Engineer: Which surface of the target, a SiaC family regulatory phosphoprotein domain-containing protein, does this 71-residue minibinder cover?

The target sequence is MKFEKTQRTPLVELSPESCLIKGECYPENIAEWSGPVLESLKQTMVEADSEFKVDIELYYFNSSSAKFLFDFFEFLEGSSEEGKKIRINWRYRAEDDTMQEAGEDFQEDITACEFNLVIVEYPSEEQG

The starting binder is QNPTEEEEKELFRKAIRIGYSELKRWRRENGGNGDRRELRRKLRERLEELREEFPFLSEEAIDRFIEDLLQ

Modelled complex:
Amino acid sequence: MKFEKTQRTPLVELSPESCLIKGECYPENIAEWSGPVLESLKQTMVEADSEFKVDIELYYFNSSSAKFLFDFFEFLEGSSEEGKKIRINWRYRAEDDTMQEAGEDFQEDITACEFNLVIVEYPSEEQG
Amino acid sequence: QNPTEEEEKELFRKAIRIGYSELKRWRRENGGNGDRRELRRKLRERLEELREEFPFLSEEAIDRFIEDLLQ
Repeated sequence: MKFEKTQRTPLVELSPESCLIKGECYPENIAEWSGPVLESLKQTMVEADSEFKVDIELYYFNSSSAKFLFDFFEFLEGSSEEGKKIRINWRYRAEDDTMQEAGEDFQEDITACEFNLVIVEYPSEEQG
Repeated sequence: QNPTEEEEKELFRKAIRIGYSELKRWRRENGGNGDRRELRRKLRERLEELREEFPFLSEEAIDRFIEDLLQ
């Protein structure tokens, strides 16, 4: 399942083995965008075997989009508590202190899943 | 008062952490179905404490943040 990147929403790619979230997240209606995304994640997790990898690479999110992240992580923690091995990679650009520190905060607060902080490096132009 | 970009980013990060911590605790204690008045009160209490570090944090901004989290 794929949710294409837009100006205000990230790329989301889902498979029985993994989830990728990449881009920026500040839609005008977070519930409208995130509802289908969370539903697809739930359906995909039913198909997942014992392991599931999550890569999150956000360059910006606003306060309303934080609600999505909270629901997303709570679902992953719940899935882990039910027996899935969930590995979360919070990916951030080396110069992005804000995302690094947000990831550090989530890492401290998320205890039921493996939560890794991963530095990524790109050429001088943004990956689309 | 005009905050620096760094001060705004730090405030945002701390507010997000408070929001996640309190919402997670409240859902665990209430099964996600309960009176949200206590959750709102705790969120407001902790966010108001941030005003000591971030005097530019307005009551309106706190209200918007809580509303965004509790949609």

Analyst: It covers a mostly helical face. The target's F70 and F106 offer nonpolar surface, with the acidic D71, E74 and E77 along one side and E101, D105, E108 and D109 along another. F61, N62 and S63 form an edge where a loop enters a helix. The binder meets this face with its first and third helices. All structures and outcomes here are model predictions, plausible but not confirmed by experiment.

Engineer: The starting binder is our template, the best design so far. What happens with R13→K, D68→W and L69→N together?

Analyst: Predicted binding is greatly reduced, and the binder can no longer be placed reliably. In the template, R13 forms salt bridges with the target's E101 and D105, D68 hydrogen-bonds to its S63, and L69 rests against its F70. The edits disturb charged, polar and nonpolar contacts at once, so none can be singled out.

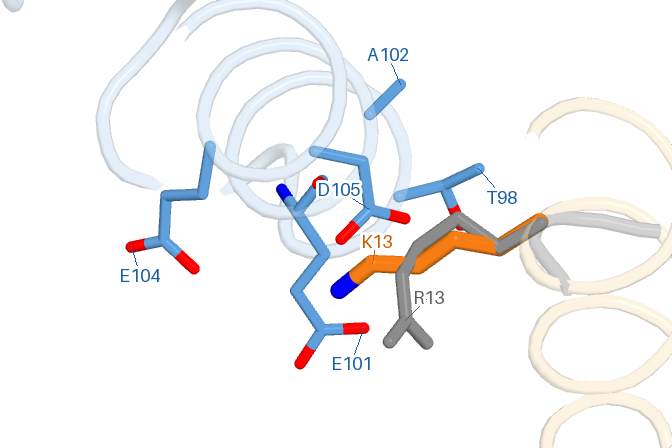
R13→K, laid onto the template's pose near the target's E101, A102 and D105, with the old side chain gray, the new one orange and target residues blue. In every panel, a dashed line is a polar contact in that particular model; a bond that most other predictions lack is treated as absent in the text.

Engineer: What about K24→N alone?

Analyst: The modelled interface deteriorates sharply, leaving no dependable pose. K24, on the binder's first helix, pairs with the target's E77 and hydrogen-bonds to the backbone of its D109. Asparagine is neutral and shorter, so it probably cannot link those two parts of the target.

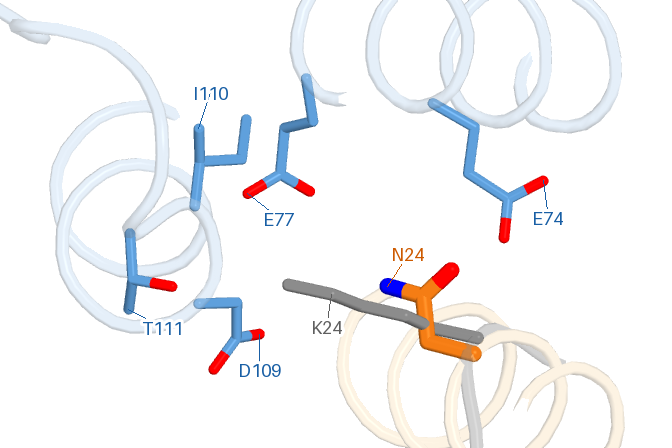
K24→N, laid onto the template's pose near the target's E77 and D109.

Engineer: How does F12→L fare?

Analyst: It is disfavored by the calculation, and the binder's position becomes uncertain. The ring of F12 lies against the target's F61, N62 and S63. Leucine is also nonpolar, but may lack the broad, flat face needed to cover that edge.

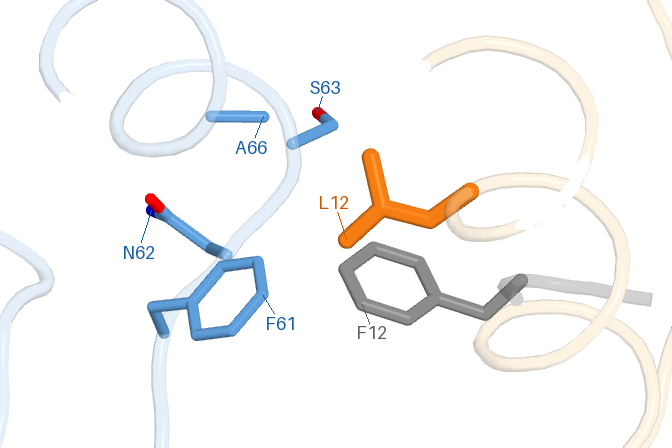
F12→L beside the target's F61, N62 and S63.

Engineer: And L23→Y?

Analyst: Predicted binding is improved, and this design becomes the template. L23, on the first helix, touches the target's F70. Tyrosine keeps that contact and adds a hydrogen bond to the target's D71. A ring tipped with a hydroxyl seems well suited to a spot where nonpolar surface borders an acid.

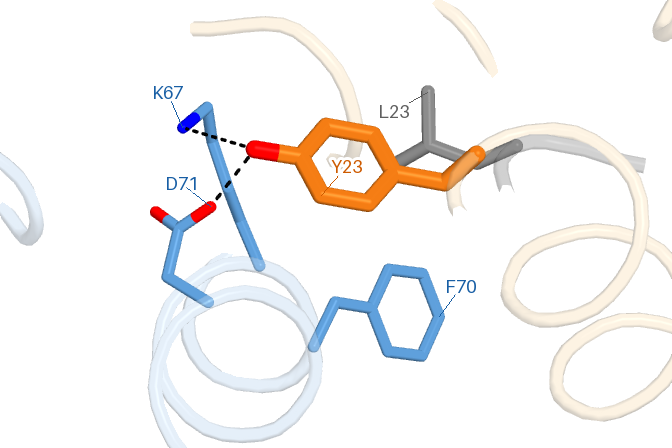
L23→Y with the target's K67, F70 and D71.

Engineer: What does Y20→V do?

Analyst: The calculation strongly disfavors it and finds no trustworthy arrangement. The binder's Y20 sits at the heart of the site, among the target's F70, F73, F106, D109 and I110, and hydrogen-bonds to E77. Valine has no hydroxyl and is probably far too short to fill that space.

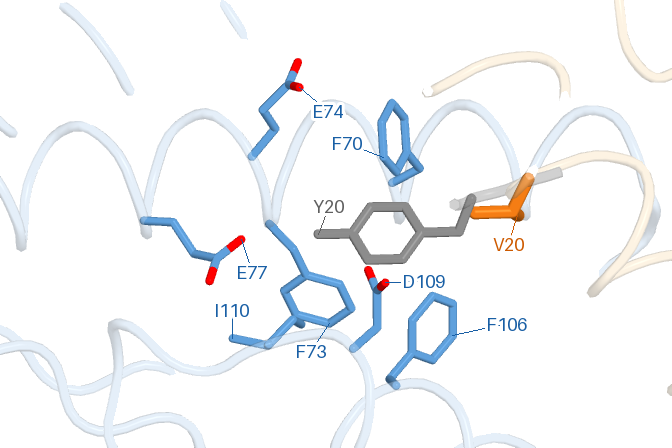
Y20→V among the target's F70, F73, E77, F106 and I110.

Engineer: What if R13→K is made by itself?

Analyst: Predicted binding is steeply reduced, and again the pose is unresolved. In this template, R13 lies along the target's E101 and forms a salt bridge with its D105. Lysine keeps the charge, so arginine's extra reach or its broad hydrogen-bonding tip presumably matters. This edit could also have been enough to spoil the first design, though that does not clear its companions.

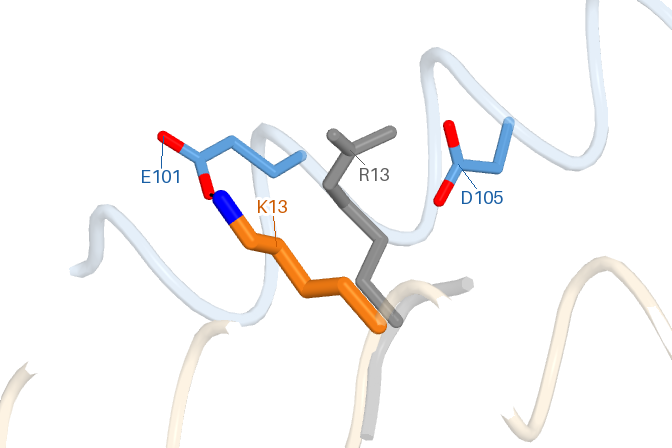
R13→K near the target's E101 and D105.

Engineer: And the same exchange one helical turn along, R17→K?

Analyst: The modelled interface improves greatly, giving a new template. R17 forms salt bridges with the target's D105, E108 and D109. Lysine keeps those to E108 and D109 and still touches D105, while the binder's S21 gains a hydrogen bond to D109. The slimmer side chain may let the helix settle better, although the contacts do not fully explain so large a gain. The same conservative swap can have opposite effects at neighboring positions.

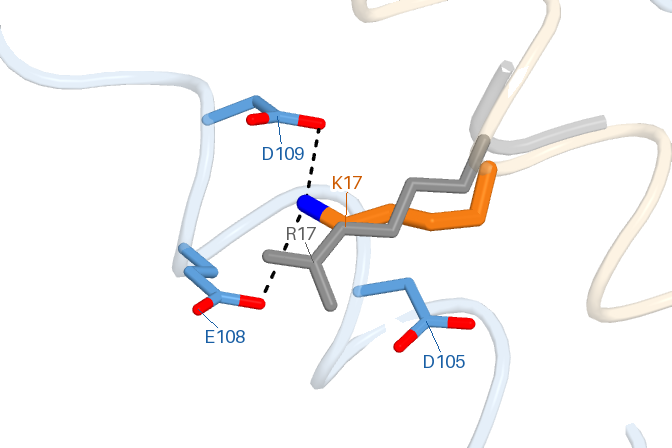
R17→K with the target's D105, E108 and D109.

Engineer: How about F12→L, K17→L and R27→W together?

Analyst: This design is heavily disfavored by the calculation, with no credible placement. Leucine at 17 cannot form lysine's salt bridges, tryptophan puts a bulky, neutral ring where R27 touches the target's E74, and F12→L is already unfavorable alone. Losing positive charge against an acidic face is a plausible cost, but the contributions cannot be separated.

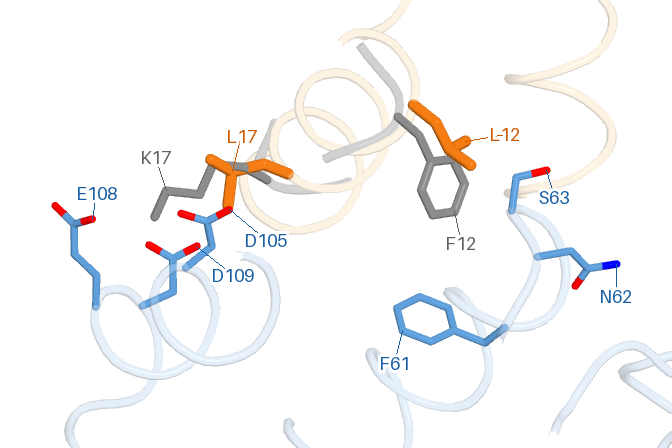
K17→L and F12→L, with the target's D105, E108, D109, F61, N62 and S63.

Engineer: What comes of F12→H?

Analyst: Predicted binding is reduced. Histidine hydrogen-bonds to the target's S63 but gives up phenylalanine's snug contact with F61, N62 and S63, and the binder's D68 loses its own hydrogen bond to S63. Taken with the leucine result, this suggests the position needs a ring that is both large and nonpolar.

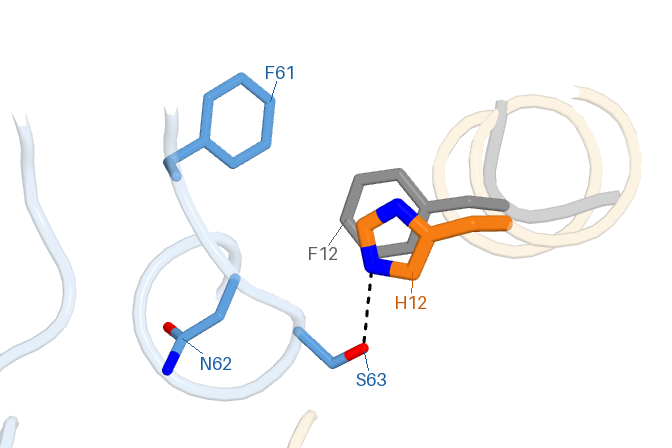
F12→H beside the target's F61, N62 and S63.

Engineer: What about K17→R, Y23→L and L70→E?

Analyst: The modelled interface deteriorates badly. Arginine at 17 regains the salt bridge to the target's D105 but loses the one to D109, and leucine at 23 cannot hydrogen-bond to its D71. Hydrogen bonds from the binder's Y20 to E74 and from its S21 to D109 also vanish. The binder's position 70 has no lasting target contact with either side chain. Undoing two favorable edits probably explains much of the loss, though the glutamate may contribute.

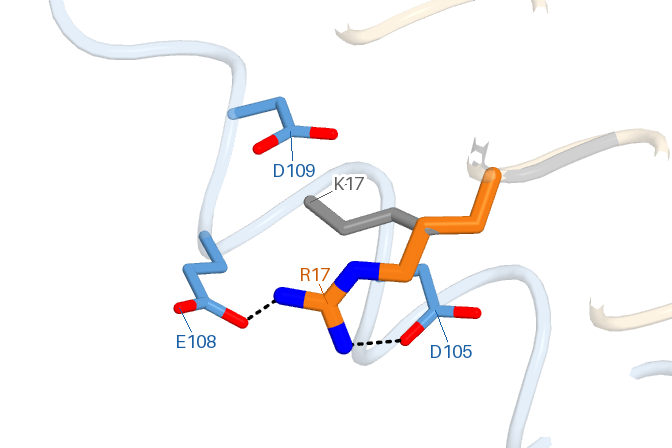
K17→R with the target's D105, E108 and D109.

Engineer: And F12→Y, K17→H and Y20→M?

Analyst: Predicted binding is much reduced, and the binder shifts on the target. Tyrosine at 12 now meets the target's Y60, F61 and T98. Histidine at 17 hydrogen-bonds to D105, without lysine's salt bridges. Methionine at 20 keeps F70 and F106 but loses F73, D109, I110 and the hydrogen bonds to E74 and E77. The binder's R13 also loses its salt bridge to D105. The new contacts apparently cannot compensate, and no single edit can be blamed.

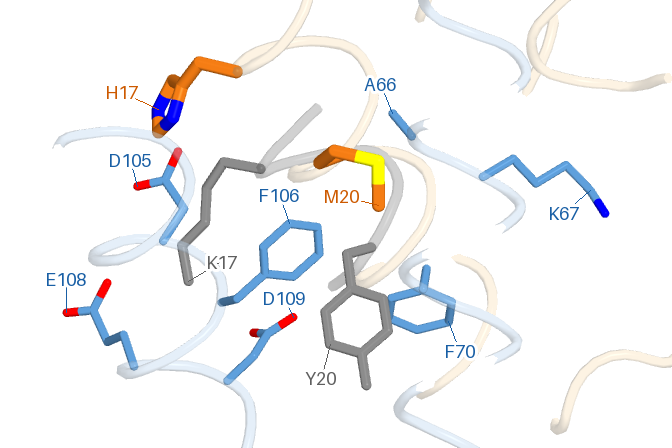
Y20→M and K17→H near the target's F70, F106, D105, E108 and D109.

Engineer: How do E6→K, I16→V and L69→I fare?

Analyst: The calculation favors them, and all three enter the template. On the first helix, I16 touches the target's F61 and F70, whereas the smaller valine meets A66, F70 and F106. On the third, isoleucine at 69 keeps leucine's contact with F70. The binder's R13 also gains contact with the target's A102. Position 6 makes no persistent contact, though lysine's charge may suit an acidic target. A closer nonpolar fit is plausible, but the credit belongs to the group.

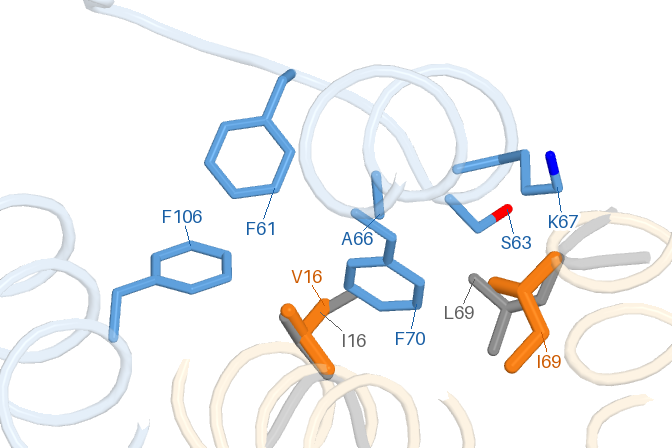
I16→V and L69→I near the target's F61, A66, F70 and F106.

Engineer: What does D68→A do alone?

Analyst: Predicted binding is essentially unchanged, so the template keeps D68. This third-helix aspartate hydrogen-bonds to the target's S63 and touches S63 and S64. Alanine stays against both serines without the bond, which therefore seems to contribute little, perhaps because water can satisfy the same groups.

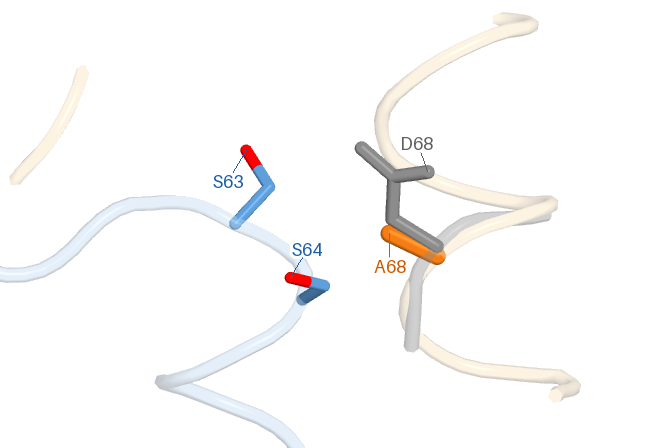
D68→A beside the target's S63 and S64.

Engineer: And D68→A combined with A15→M and S58→T?

Analyst: The modelled interface improves, and this becomes the template. A68 now touches only the target's S63. The binder's Y23 trades contact with the target's E74 for K67, and the backbone of the binder's Q71 gains a hydrogen bond to K67. Neither position 15, in the first helix, nor 58, in a loop, holds a contact with the target before or after. Since D68→A is neutral alone, one or both may help indirectly, but the contacts do not show how.

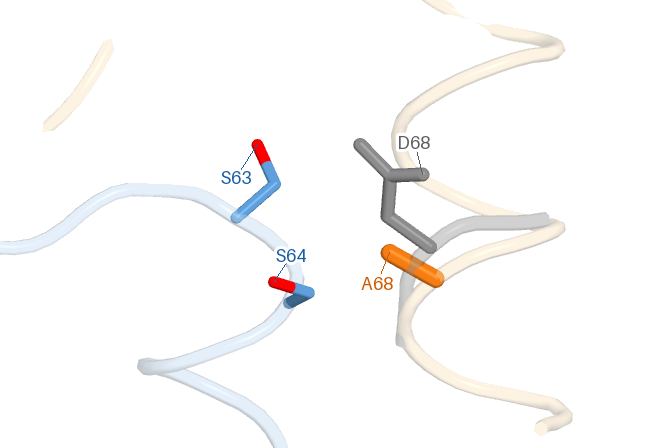
D68→A with the target's S63 and S64.

Engineer: What happens with Y23→L, F65→Q and I69→M?

Analyst: The calculation disfavors this design by a wide margin. Leucine at 23 loses the hydrogen bond to the target's D71. Glutamine at 65 replaces a ring resting on S63 with hydrogen bonds to S63 and the backbone there and at S64, while methionine at 69 reaches K67 as well as F70. Elsewhere, the binder's K17 loses its salt bridge to D109, its Y20 loses F73, and its R27 comes near the target's like-charged K67. The added bonds at the edge apparently do not offset these losses, though no edit is isolated.

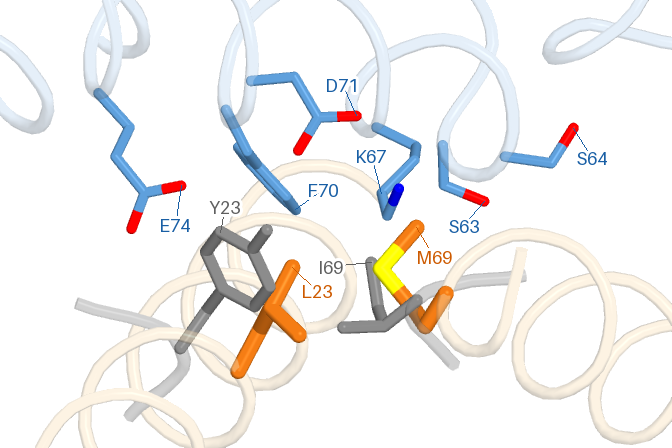
Y23→L and I69→M near the target's K67, F70 and D71.

Engineer: How about F65→Y?

Analyst: Predicted binding is about the same, and F65 stays in the template. Either ring lies against the target's S63, and the added hydroxyl finds no hydrogen-bond partner on the target. Small contact shifts elsewhere seem to balance out.

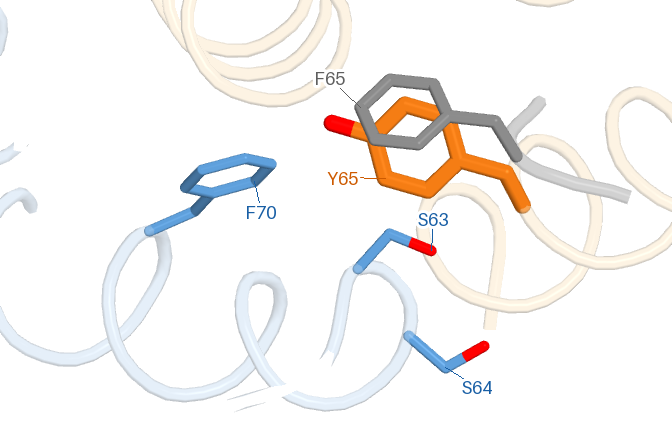
F65→Y near the target's S63, S64 and F70.

Engineer: And Y20→L?

Analyst: The modelled interface deteriorates severely. Leucine still touches the target's F70, F106 and D109, but loses F73, I110 and the hydrogen bond to E77. Together with the valine result, this suggests that nonpolar character is not enough here: tyrosine both fills the space and reaches a polar partner.

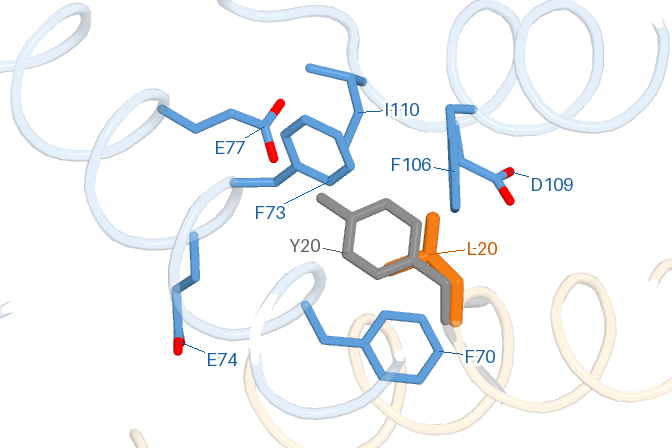
Y20→L among the target's F70, F73, E77, F106, D109 and I110.

Engineer: Which design is best overall?

Analyst: The template carrying E6→K, A15→M, I16→V, R17→K, L23→Y, S58→T, D68→A and L69→I. Its interface is confidently modelled, and predicted binding is greatly improved over the start.

Its sequence is QNPTEKEEKELFRKMVKIGYSEYKRWRRENGGNGDRRELRRKLRERLEELREEFPFLTEEAIDRFIEAILQ

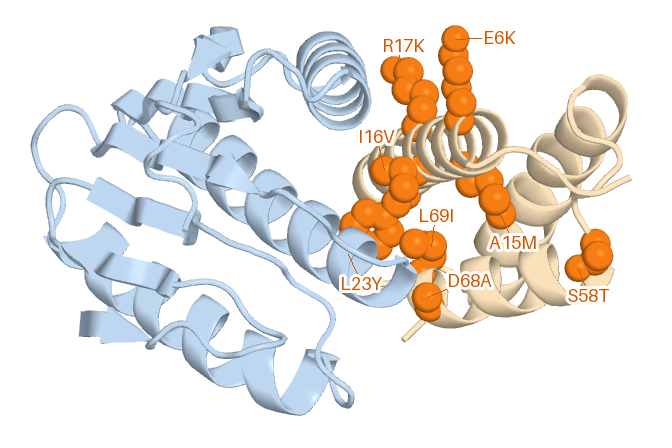
The whole final complex, with the target pale blue, the binder pale orange and side chains that differ from the start as orange spheres.

Engineer: So what does this target want from a binder?

Analyst: The predictions favor a first helix that combines aromatic rings with well-placed positive charges. Tyrosine at 20 fills the space by the target's F70, F73 and F106 and bonds to E77. Tyrosine at 23 links F70 and D71, and phenylalanine at 12 covers F61 to S63. Arginine is favored at 13, facing the target's E101 and D105, and lysine at 17, facing E108 and D109, and at 24, facing E77.

Valine at 16 and isoleucine at 69 complete the nonpolar cover of the target's F70, though their support comes from a combined design. The third helix has some latitude, accepting phenylalanine or tyrosine at 65 and aspartate or alanine at 68. The predictions argue against shrinking the rings at 12 and 20, removing the charge at 24, treating arginine and lysine as interchangeable, or giving up nonpolar contact for a hydrogen bond at the edge.